The target is a lipocalin-like domain-containing protein from Pseudomonadota: MQRGITFSLILLTTALSACTSKSPATDQSLVGSWQGMREESGKCQFLSWNTHFDPNGRFSITFFKDAQQTRPIQTERGSWSAANGKNELKTDGVRTPEIYNYKMLDGNTVHYVNTVKDPTADCQEDYEFTEHRVRG

The starting antibody Fv, its heavy (H:) and light (L:) chains each numbered sequentially: VH: QVQLVQSGAEVKKPGASVKVSCKASGYTFTSTLINWVRQAPRQGLEWMGMIVPITDQTRYAQKFKDRVTMTRDTSTSTVYMELSSLRSEDTAVYYCARGNWHGFLFDHFYWGQGTLVTVSS VL: DIVMTQTPLSLSVTPGQPASISCRSSESLVKKGSPLSLYWYLHKPGQPPQLLIYLVDDRFSGVPDRFSGSGSGTDFTLKISRVEAEDVGVYYCMQRPGFTLTFGGGTKVEIK

All structures and binding outcomes here are computed, not measured.

Assume we change H:tyrosine 27 to glutamine and L:leucine 36 to arginine. Is binding predicted to drop from the starting baseline?

Result: Yes, it is predicted to drop sharply. L:Leu36 rests against the target's Lys65, Arg71, Pro72 and Ile73, while H:Tyr27 only grazes the target. The candidate has no reliable pose. Arginine beside two positive side chains is the likelier culprit, though neither edit is tested alone.

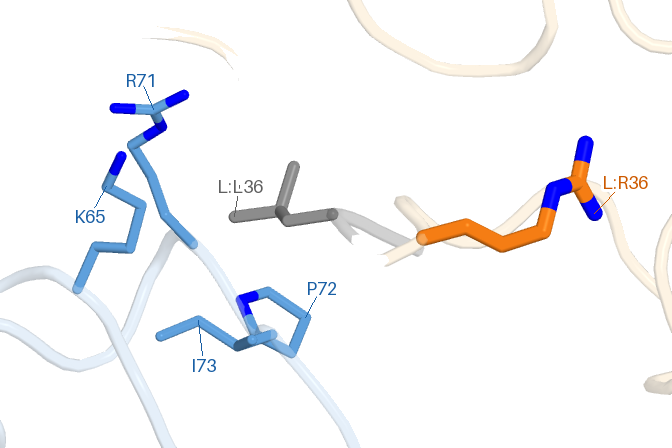
L:leucine 36 to arginine on the baseline pose, with the old side chain gray, the new one orange, and target Lys65, Arg71, Pro72 and Ile73 blue. In every panel, a dashed line is a polar contact in that particular model; some don't hold up in repeat predictions, and the text doesn't count them.

Does changing L:glycine 33 to lysine and L:tyrosine 54 to phenylalanine gain or lose predicted affinity?

Result: It loses predicted affinity. L:Lys33 keeps the backbone hydrogen bond to target Thr75 but brings a positive charge near target Arg77. L:Phe54 still leans on target Gln45 but lacks the hydroxyl to hydrogen-bond with it. Either cost could matter.

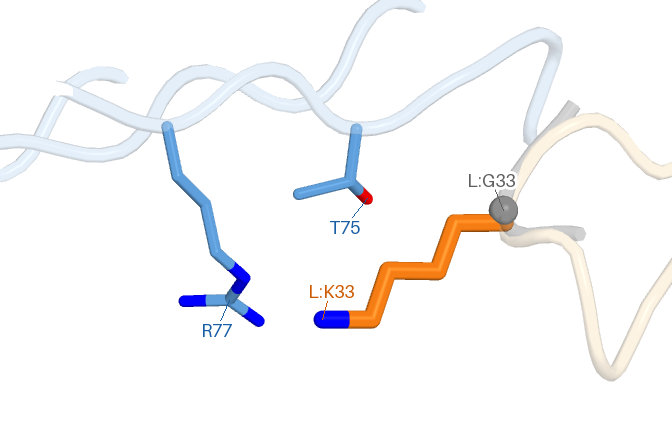
L:glycine 33 to lysine, with target Thr75 and Arg77.

Is H:glycine 103 to serine with L:aspartate 58 to asparagine a predicted upgrade for binding?

Result: No, it is a large predicted downgrade. In the baseline, the H:Gly103 backbone hydrogen-bonds to target Gln74, and L:Asp58 forms a salt bridge with target Lys65. Neutral asparagine cannot supply that charge pairing, but with no dependable pose the cause stays uncertain.

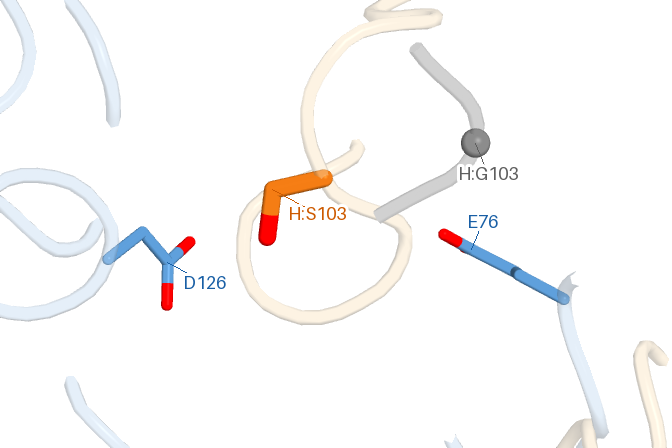
H:glycine 103 to serine on the baseline pose, with target Glu76 and Asp126.

Will L:leucine 36 to phenylalanine and L:aspartate 57 to serine let the modelled binder engage more strongly?

Result: No, it is predicted to engage far less strongly. The candidate cannot be placed with confidence. Serine lacks the charge that pairs L:Asp57 with target Lys65 and Arg71, and a rigid ring may fit poorly where leucine meets those same residues.

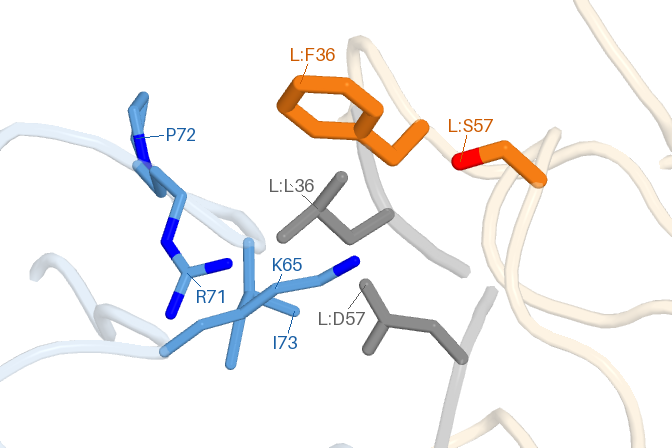
L:leucine 36 to phenylalanine and L:aspartate 57 to serine, with target Lys65, Arg71, Pro72 and Ile73.

If we change H:arginine 98 to aspartate and L:serine 34 to glycine, do we lose predicted affinity?

Result: Yes, predicted affinity falls. The salt bridge from H:Arg98 to target Asp118 disappears, while L:Gly34, like the serine, only brushes target Ile73 and Gln74. The binder shifts, and new hydrogen bonds from H:Thr30 and L:Ser37 apparently fail to compensate.

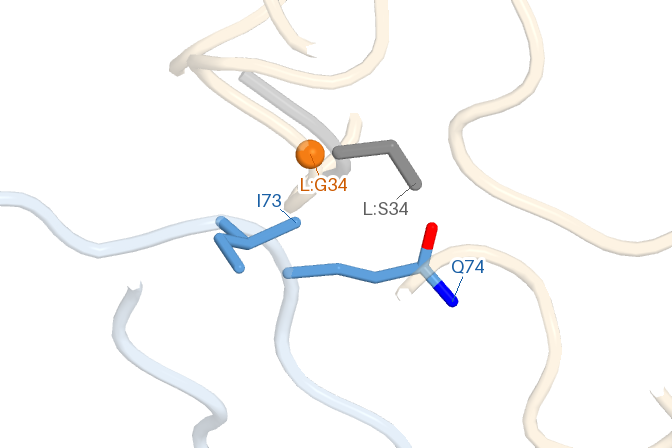
L:serine 34 to glycine, with target Ile73 and Gln74.

Suppose we change L:serine 37 to phenylalanine and L:tyrosine 54 to threonine. Is binding predicted to drop?

Result: Yes, a steep drop is predicted. No trustworthy pose emerges. Threonine is probably too short to reproduce the packing and hydrogen bond of L:Tyr54 with target Gln45, and phenylalanine may crowd target Ile73 and Gln74, which L:Ser37 just skims.

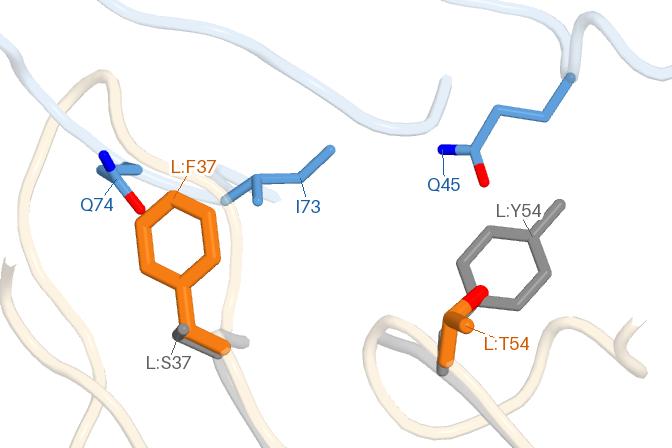
L:serine 37 to phenylalanine and L:tyrosine 54 to threonine on the baseline pose, with target Gln45, Ile73 and Gln74.

Is H:threonine 55 to serine with L:aspartate 57 to histidine a predicted upgrade over the baseline?

Result: No, predicted binding is much worse. The pose is again unresolved. Serine lacks a methyl group that may help H:Thr55 sit against target Thr96. This is also the second candidate to fare badly without L:Asp57, suggesting that its salt bridges matter.

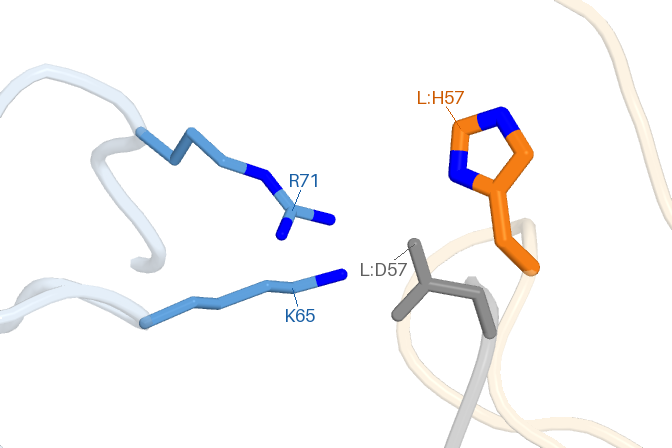
L:aspartate 57 to histidine, with target Lys65 and Arg71.

Will H:isoleucine 54 to arginine and H:threonine 55 to aspartate let the modelled binder engage more strongly?

Result: Yes, it is predicted to engage far more strongly, and both edits enter the baseline. H:Arg54 lies against target Thr96, which isoleucine hardly reached. Where threonine offered only packing, H:Asp55 nestles against target Arg95 and Thr96, hydrogen-bonding through its backbone to the former and to both side chain and backbone of the latter. Elsewhere, H:Gln57 gains a hydrogen bond to the target's Arg95 backbone, and H:His102 gains one to target Glu76. This richer polar network plausibly explains the gain, though the edits cannot be credited separately.

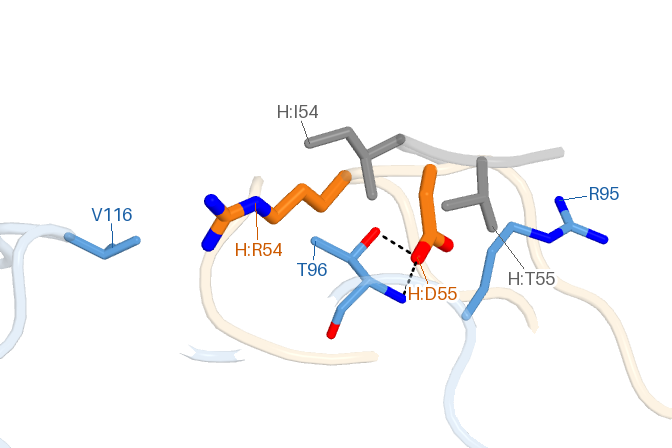
H:isoleucine 54 to arginine and H:threonine 55 to aspartate, with target Arg95, Thr96 and Val116.

If we change H:arginine 54 to valine, H:phenylalanine 104 to lysine and L:aspartate 58 to tyrosine, do we lose predicted affinity?

Result: Yes, predicted affinity falls. H:Val54 scarcely reaches target Thr96, and H:Lys104 gives up the ring's hydrophobic contacts with target Leu47, Phe63 and Ile73. L:Tyr58 touches target Lys65 and hydrogen-bonds to its backbone, but the salt bridge is gone. The pose also moves, so blame is hard to assign.

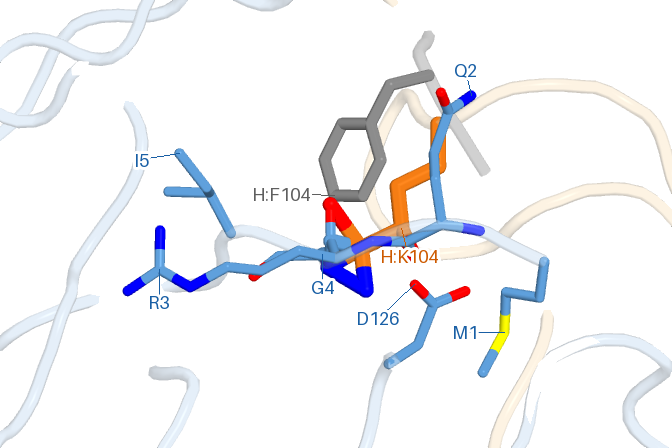
H:phenylalanine 104 to lysine, the earlier binder overlaid on the candidate's pose, with target Met1 through Ile5 and Asp126.

Assume we change H:arginine 98 to valine, H:glycine 103 to isoleucine and L:aspartate 58 to glutamate. Is binding predicted to drop?

Result: Yes, it is predicted to drop. H:Ile103 adds packing against target Phe59, Phe63, Glu76 and Glu98, and L:Glu58 preserves the bridge to target Lys65. However, valine removes the H:Arg98 salt bridge, made with target Asp122 in this baseline, and both H:His102 and H:Phe104 lose some packing. Those losses seem to outweigh the additions.

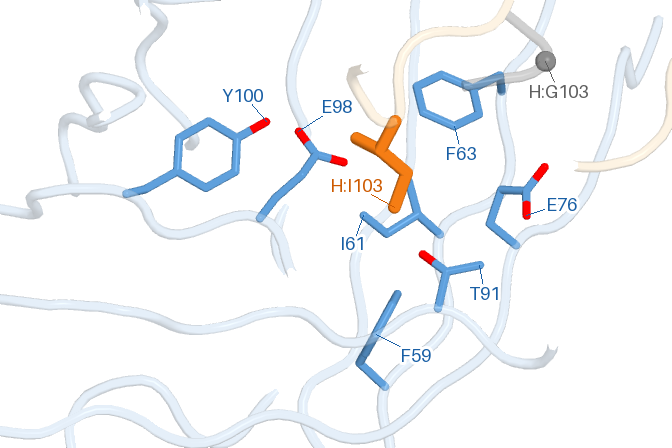
H:glycine 103 to isoleucine, the earlier binder overlaid on the candidate's pose, with target Phe59, Phe63, Glu76 and Glu98.

Does changing H:histidine 102 to arginine and H:phenylalanine 104 to lysine gain or lose predicted affinity?

Result: Neither; predicted affinity is roughly conserved, and the baseline stays. H:Arg102 trades hydrogen bonds with target Glu76 and Glu98 for packing against Glu98, and H:Lys104 again forfeits the hydrophobic contacts. The contacts do not explain this tolerance, although positive charges near acidic target residues might compensate.

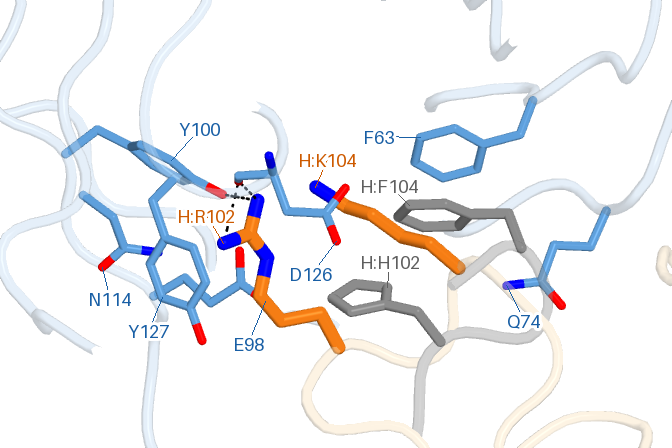
H:histidine 102 to arginine and H:phenylalanine 104 to lysine, with target Phe63, Gln74, Glu98 and Asp126.

Is H:phenylalanine 106 to valine with L:leucine 55 to glutamine a predicted upgrade for binding?

Result: Yes, it is a predicted upgrade, and both edits carry forward. L:Gln55 keeps leucine's backbone hydrogen bond to target Lys65 and its packing against target Ile73. H:Val106, like the ring it replaces, only grazes target Gln45, and H:Tyr110 loses a hydrogen bond to target Asp122. These contacts leave the gain unexplained.

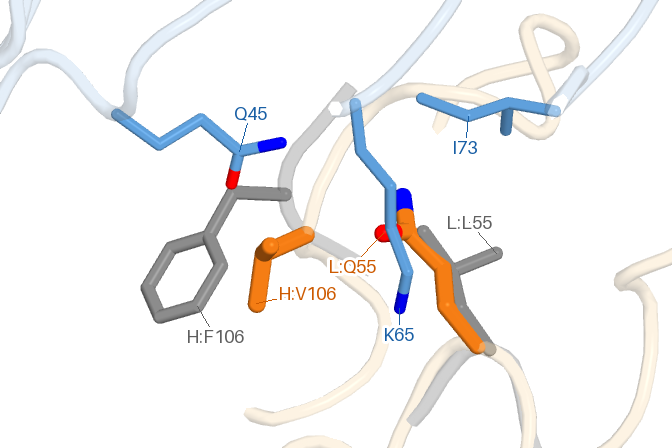
L:leucine 55 to glutamine and H:phenylalanine 106 to valine, the earlier binder overlaid on the candidate's pose, with target Gln45, Lys65 and Ile73.

Will H:asparagine 100 to threonine and L:arginine 96 to leucine let the modelled binder engage more strongly?

Result: No, it is predicted to engage far less strongly. Of the old and new residues, only L:Arg96 even brushes the target, at Gln74. Yet the binder shifts, costing H:Arg54 its packing and H:Asp55 a hydrogen bond at target Thr96. One or both replaced residues may support the shape of the binding loops.

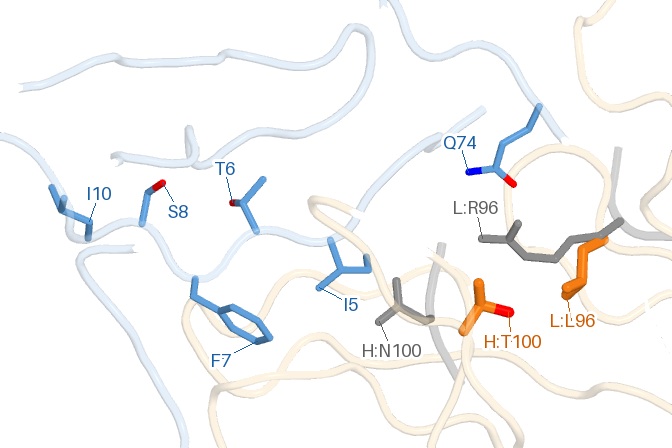
H:asparagine 100 to threonine and L:arginine 96 to leucine, with target Ile5 through Ser8, Ile10 and Gln74.

If we change H:threonine 32 to tyrosine, H:histidine 108 to arginine and H:phenylalanine 109 to glycine, do we lose predicted affinity?

Result: No, we gain predicted affinity, and all three edits are kept. None of the old residues holds a steady target contact in the baseline. Now H:Tyr32 hydrogen-bonds to the backbone of target Asp122, H:Arg108 lies against target Lys43 and Asp122, and H:Gly109 makes no lasting contact. As the pose adjusts, H:Arg98 regains its bridge to Asp122, and the H:Phe104 and H:Val106 backbones hydrogen-bond to target Gln45. Longer polar side chains may help reach these loops, but the gain belongs to the set.

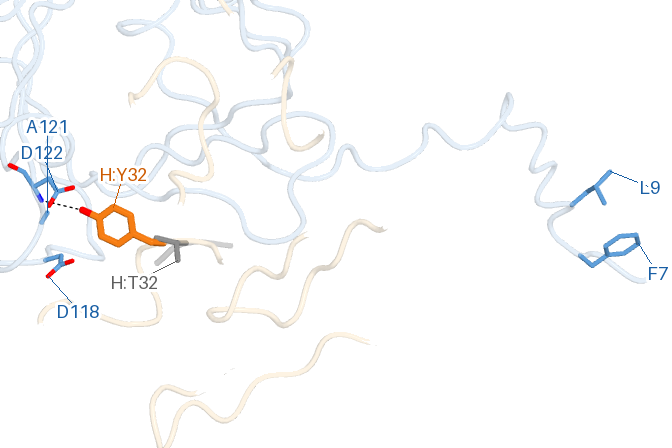
H:threonine 32 to tyrosine, with target Phe7, Leu9, Asp118, Ala121 and Asp122.

This candidate is the best overall, predicted to bind far better than the start: VH: QVQLVQSGAEVKKPGASVKVSCKASGYTFTSYLINWVRQAPRQGLEWMGMIVPRDDQTRYAQKFKDRVTMTRDTSTSTVYMELSSLRSEDTAVYYCARGNWHGFLVDRGYWGQGTLVTVSS VL: DIVMTQTPLSLSVTPGQPASISCRSSESLVKKGSPLSLYWYLHKPGQPPQLLIYQVDDRFSGVPDRFSGSGSGTDFTLKISRVEAEDVGVYYCMQRPGFTLTFGGGTKVEIK

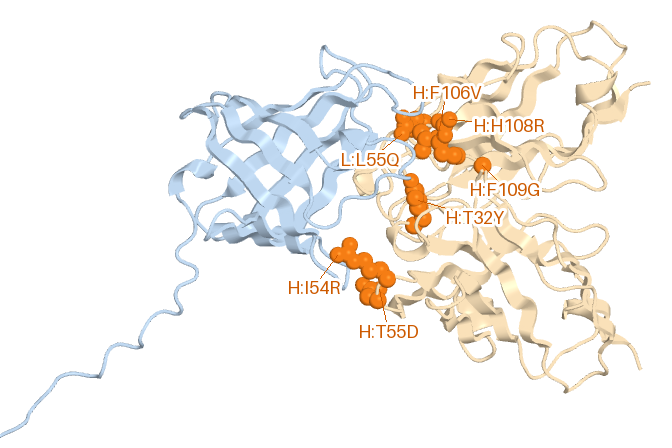
The whole final complex, with the target pale blue, the binder pale orange, and side chains that differ from the start as orange spheres.

What, then, does this target want from a binder? Because the edits come in groups, each preference is an inference. On the light chain, the predictions favor acidic L:Asp57 and L:Asp58 facing the target's Lys65 and Arg71 patch, with aliphatic L:Leu36 against target Pro72 and Ile73. On the heavy chain, they favor hydrogen-bonding H:Asp55, alongside H:Arg54, at the target's Arg95 and Thr96 loop. Around target Asp122, they favor positive H:Arg98 with the long, polar H:Tyr32 and H:Arg108. H:His102 and H:Phe104 contact the target extensively, yet can be replaced together by basic residues at little predicted cost.

The predictions argue against adding positive charge near target Lys65, Arg71 or Arg77, removing the salt bridges, or giving up the hydroxyl-bearing ring of L:Tyr54. They also caution against treating H:Asn100 and L:Arg96 as free to change merely because they make so little contact with the target.